# Designing a nanobody against a Calocera YCII-related protein

The starting design is a 117-residue nanobody directed at a YCII-related domain-containing protein from Calocera. The target sequence may cover just one domain of that protein.

Target: MSSSALPSRTFLIYAPDLPDAAPRRAKVRPAHLAGNTERMDSGIFMLGGALLDEEGKMVGSSIVMRAESIDEVKAYVAQDVYFTDGVWDPEKLIITEFKAAPRAPPS

Starting nanobody: QVQLQESGGGLVQAGGSLRLSCAASGSISSSNAMGWYRQAPGKQRELVAVILRKVTFPADSVKGRFTISRDNAKNTVYLQMDSLRPEDTAVYYCNALVGGPRITWYWGQGTQVTVSS

Residues are numbered sequentially along each chain, without an antibody numbering scheme. Every structure and outcome described here is computed, not measured.

The nanobody sits mainly against a helical stretch of the target. In CDR2, F57 lies among the target's K74, V77, A78, F83, L93 and I95, while V50 and L52 also meet target F83. The framework's D60 and S61 hydrogen-bond to target D71, and D60 forms a salt bridge with target K74. CDR3 covers the target's Q79, V81, T84 and D85.

1. P58D/G100H/P101A comes out far behind the starting design in the prediction. In the start, the backbone of the nanobody's P58 hydrogen-bonds to target K74, that of G100 bonds to target D85, and P101 grazes target V28 and A31. The candidate has no reliable docked position. Proline and glycine both have unusual backbone preferences, so replacing them may reshape these loops, but no single substitution can be blamed.

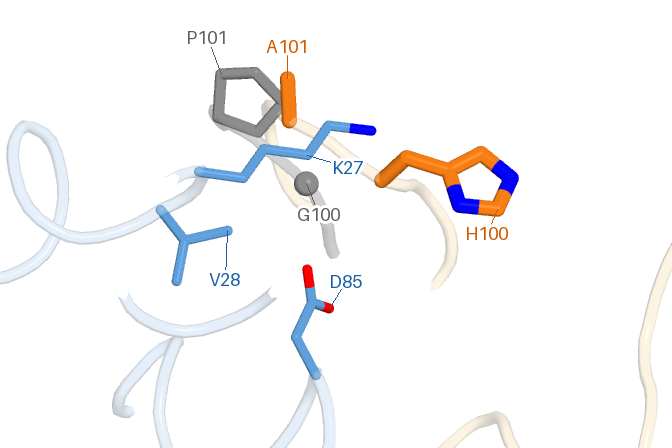
G100H/P101A laid onto the earlier pose near target K27, V28 and D85, with old side chains in gray, new ones in orange and target residues in blue. These views use one predicted model apiece and draw its polar contacts as dashes; the description keeps to bonds found in a majority of the models.

2. L97P/P101E/W105Q, all in CDR3, is computed to be favorable. Binder L97 and W105 both rested against target Q79. Now P97 touches only target T84, Q105 hydrogen-bonds to target Q79, and the nanobody's unchanged Y37 and N95 bond to that glutamine too. Binder E101 also reaches target K27. Removing bulky side chains plausibly lets the amide of Q79 find polar partners. All three substitutions enter the running best.

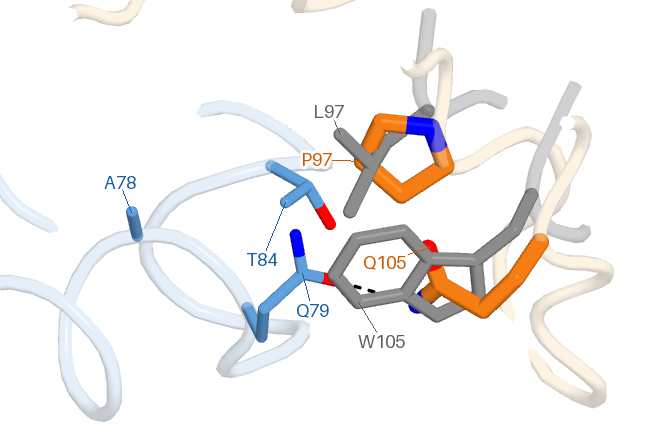
L97P/W105Q beside target A78, Q79 and T84.

3. With A59H, the candidate falls far behind in the prediction, and no dependable pose emerges. The nanobody's A59 only brushes target D71 and K74, but it lies between P58 and D60, which both bond to that part of the target. A histidine ring probably needs more room than this close approach allows.

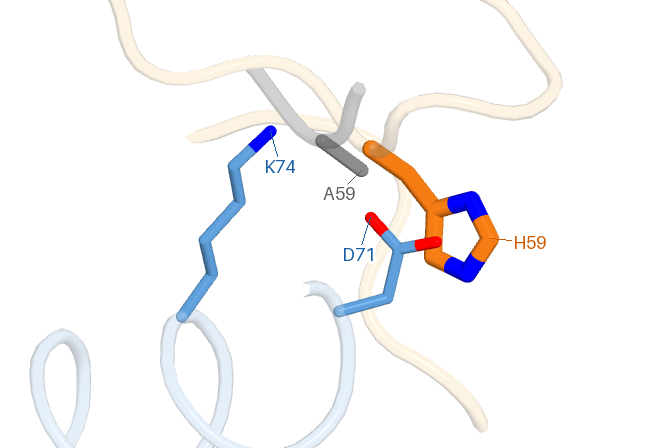
A59H next to target D71 and K74.

4. S31N/N95D/P97K is computed to be unfavorable. Binder position 31, in CDR1, skims target T84 as either residue. K97 spreads over target A78, Q79 and T84, but D95 loses the hydrogen bond that asparagine made to target Q79. The nanobody's Q105 also lets go of Q79, and E101 leaves target K27. The lysine's wider contact seems a poor trade for the lost hydrogen bonds.

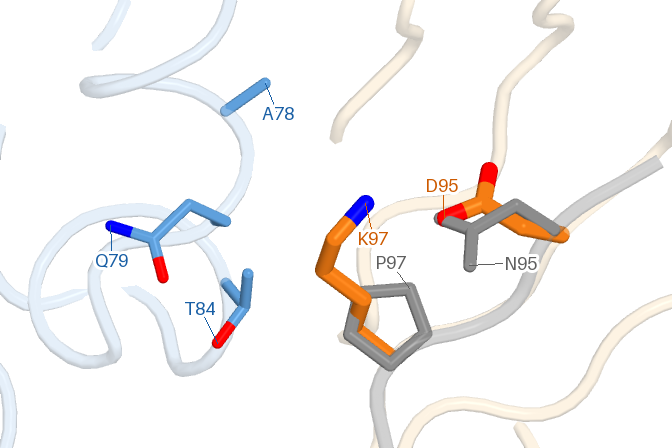
N95D/P97K with target A78, Q79 and T84.

5. L52P/V55G, in CDR2, comes out ahead in the prediction. The nanobody's P52 keeps leucine's contact with target F83 and adds target P90. Binder V55 had leaned on target P90 and E91, whereas G55 only grazes E91. Proline and glycine may favor a turn that fits this target loop, enough to outweigh binder R53 moving near the like-charged target R24. The pair joins the running best.

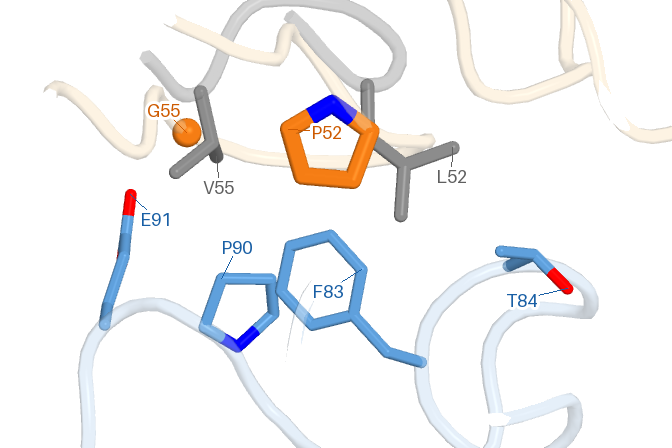
L52P/V55G facing target F83, T84, P90 and E91.

6. For F57E/G99D/G100S, the computed result is strongly unfavorable, with no trustworthy placement on the target. Binder F57 had nestled against target K74, V77, A78 and F83, a largely nonpolar site where burying a carboxylate should be costly. Binder G99 and G100 lay lightly against target D85, so a new aspartate there could add repulsion.

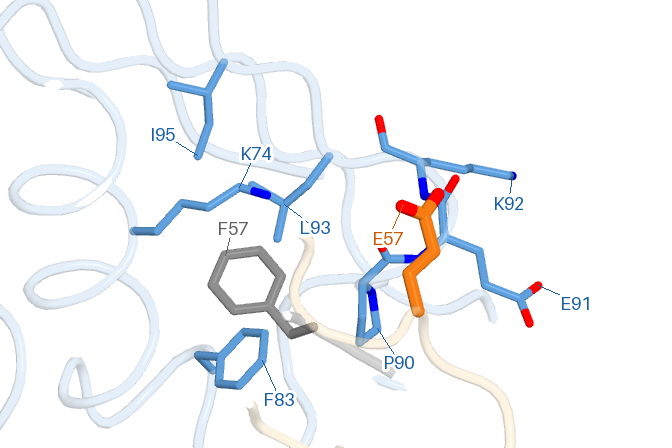
F57E laid onto the earlier pose, with target K74, F83, P90, L93 and I95 among the residues shown.

7. F57L/E101R lands far behind the running best in the prediction. The nanobody's L57 touches the same target residues as phenylalanine did, and position 101 stays at the fringe, near target K27 and A31. Binder L47 gains target A78, but P52 loses target P90 and S61 loses a hydrogen bond to target D71. These modest changes do not fully explain so large a drop. Leucine may fill the site less well, or arginine may sit poorly near the target's lysine.

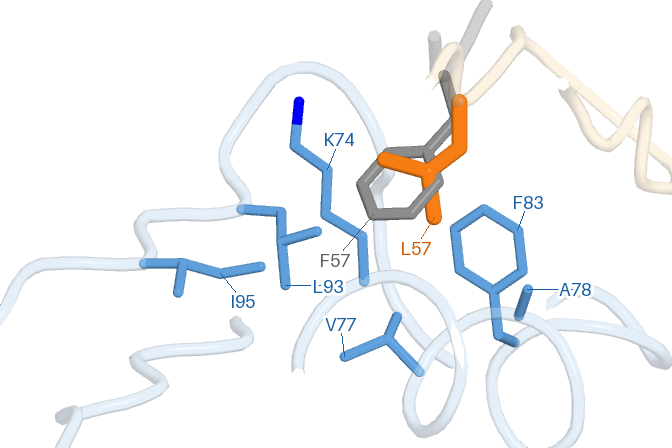
F57L among target K74, V77, A78, F83, L93 and I95.

8. F57Y/G100D is computed to be highly unfavorable, and the model cannot place the candidate with confidence. Tyrosine keeps the ring of binder F57 but brings a hydroxyl to the nonpolar surface around target V77 and F83. Aspartate puts a negative charge where binder G100 skirted target V28, A31, V81 and D85. Either could be responsible.

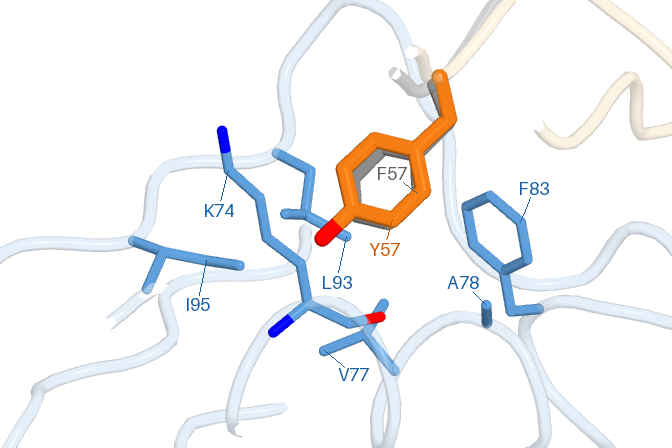
F57Y with target K74, V77, A78, F83, L93 and I95.

9. P52L/P97I comes out far behind in the prediction, without a settled pose. It removes the nanobody prolines that rest on target F83 and P90 and on target T84. The starting design docked with leucine at both positions, so neither proline is required in every context. In the running best, their compact rings may hold the loops in a suitable shape.

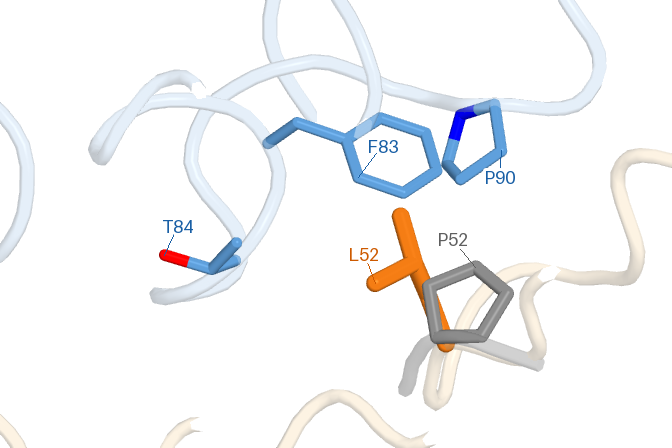
P52L laid onto the earlier pose beside target F83, T84 and P90.

10. The computation finds V50Q/P52S/F57S very unfavorable and gives no convincing complex. All three original CDR2 side chains pressed against target F83, and F57 also covered target K74, V77 and A78. Making them all polar probably strips away the nonpolar surface that this patch needs.

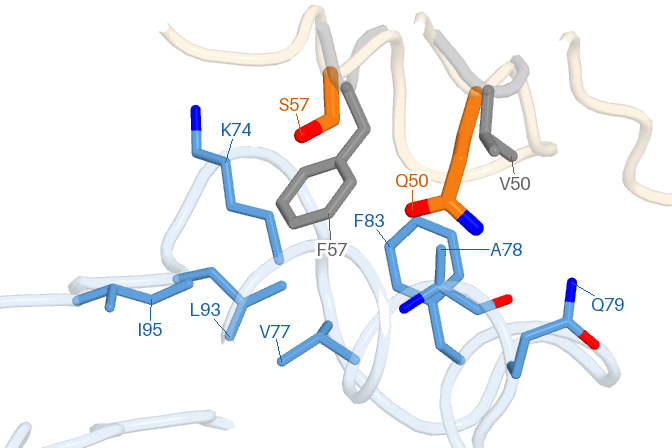
V50Q/F57S laid onto the earlier pose, with target K74, V77, A78, Q79 and F83 among the residues shown.

11. A33N, in CDR1, comes out ahead in the prediction. The nanobody's alanine simply rested against target T84, while asparagine hydrogen-bonds to the backbone of target F83. Binder V50 loses its contact with F83, but the new bond appears to be worth more. Here the gain belongs to a single substitution, which is carried into the running best.

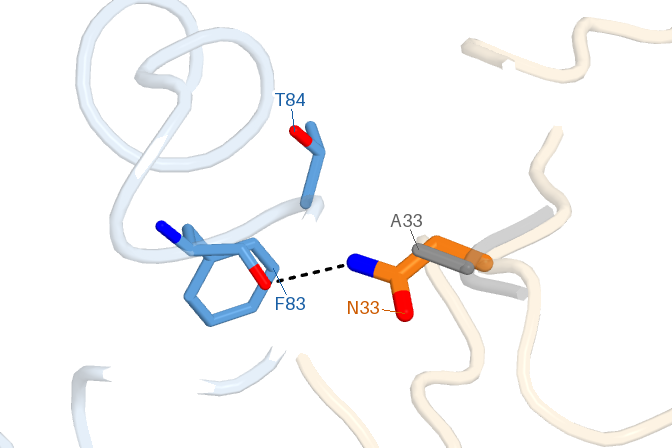
A33N beside target F83 and T84.

12. I103Q comes out about level with the running best in the prediction. Binder I103 lay against target V81, whereas glutamine touches and hydrogen-bonds to target T84. Meanwhile the nanobody's Y37, N95 and Q105 all lose their bonds to target Q79. Gains and losses seem to cancel, which suggests that the Q79 network can be traded for other contacts. Isoleucine stays.

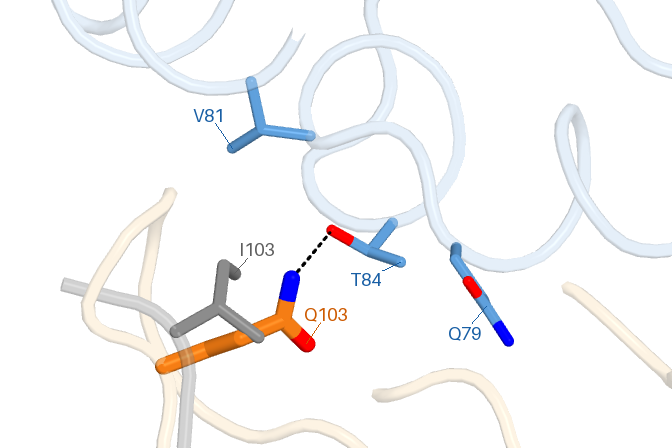
I103Q near target Q79, V81 and T84.

13. G55D/P97Y is computed to be sharply unfavorable, leaving no reliable binding pose. Aspartate brings a negative charge to where binder G55 grazed target E91. Tyrosine puts a large ring where the compact binder P97 met target T84. Repulsion and crowding are both plausible causes.

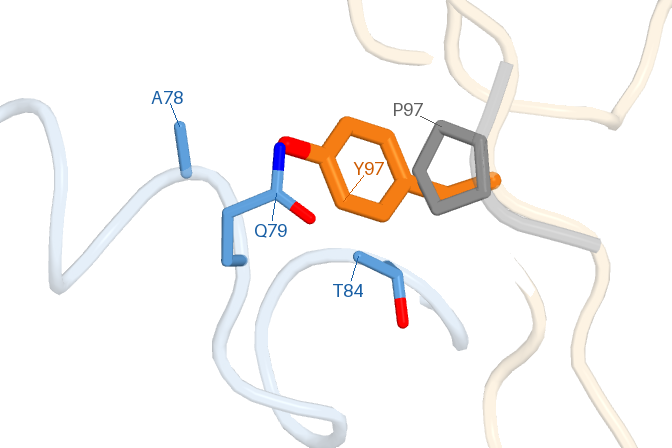
P97Y laid onto the earlier pose near target A78, Q79 and T84.

14. G55D/F57W also trails far behind in the prediction. The nanobody's D55 presses against the like-charged target E91, and binder K54 loses the salt bridge it makes with E91 in the running best. W57 keeps phenylalanine's contacts with target K74, V77, F83 and I95 but drops A78. Binder V50 picks up target A78 and F83, while N33 still touches F83 but loses its backbone bond. The charge clash is a likely contributor, though the larger ring may also disturb the fit.

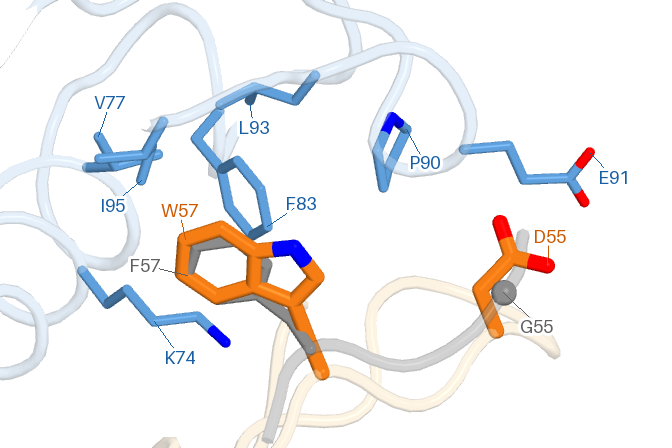
G55D/F57W with target K74, V77, F83, P90, E91, L93 and I95.

15. P97S comes out behind in the prediction. Serine still touches target T84, yet the nanobody loses the bond from N33 to the backbone of target F83 and the salt bridge from K54 to target E91. Because these losses are in other loops, proline's role is probably to help set how the whole nanobody sits.

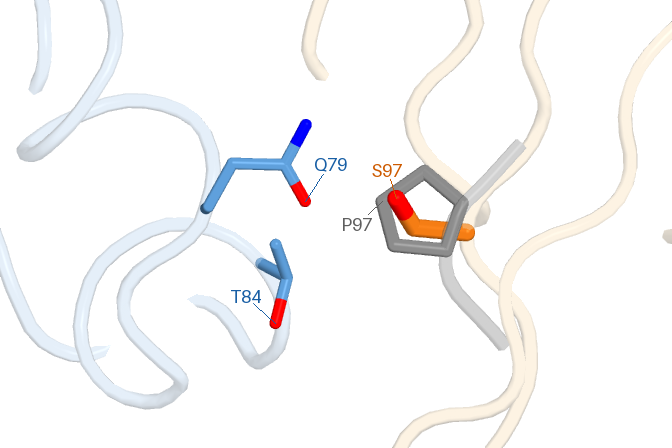
P97S next to target Q79 and T84.

16. N33D is computed to be strongly unfavorable. The hydrogen bond from binder N33 to the backbone of target F83 disappears, aspartate finds no steady partner, and the pose shifts. The nanobody's N95 and Q105 lose target Q79, and I103 loses target V81. Asparagine probably donates its bond to a backbone carbonyl, which a charged aspartate of nearly the same shape cannot do.

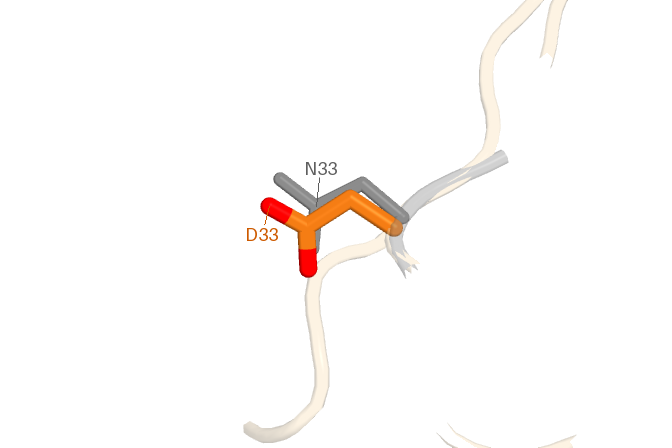
N33D, with the old nanobody laid onto the new pose and no target residue near enough to draw.

The best design overall is candidate 11, which carries A33N/L52P/V55G/L97P/P101E/W105Q. It comes out far ahead of the start in the prediction, with a confidently modelled interface.

Final nanobody: QVQLQESGGGLVQAGGSLRLSCAASGSISSSNNMGWYRQAPGKQRELVAVIPRKGTFPADSVKGRFTISRDNAKNTVYLQMDSLRPEDTAVYYCNAPVGGERITQYWGQGTQVTVSS

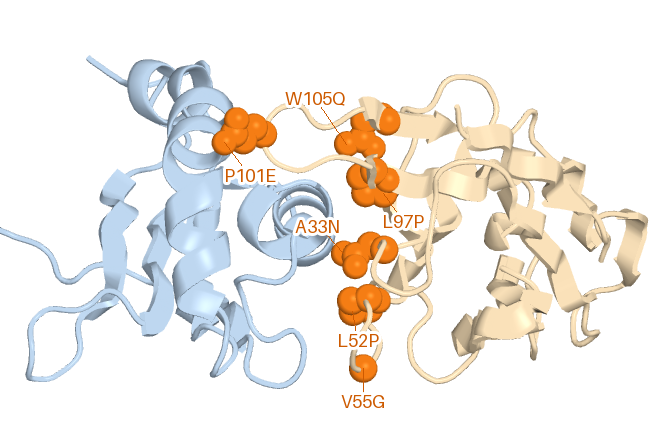
The final complex, with the target in pale blue, the nanobody in pale orange and the side chains that differ from the start as orange spheres.

The predictions favor a binder that covers the target's K74, V77, A78, F83 and I95 with a nonpolar ring. Phenylalanine at binder position 57 does this, and every candidate replacing it falls far behind, although each carries other substitutions. Nearby, the favored design keeps a small residue at binder position 59, between P58, D60 and S61, which bond to target D71 and K74.

Around that core, the predictions favor neutral hydrogen-bonding side chains: asparagine at binder position 33 for the backbone of target F83, and Y37, N95 and Q105 for target Q79. The preferred loops have proline at binder positions 52 and 97 and glycine at 55, with K54 paired to target E91. Position 103 accepts isoleucine or glutamine.

The clearest things to avoid in the binder are histidine at 59, aspartate at 33 and serine at 97, each computed to be unfavorable on its own. New acidic side chains facing target D85 or E91, or pointing into the nonpolar patch, also look unpromising, though that evidence comes only from combined substitutions.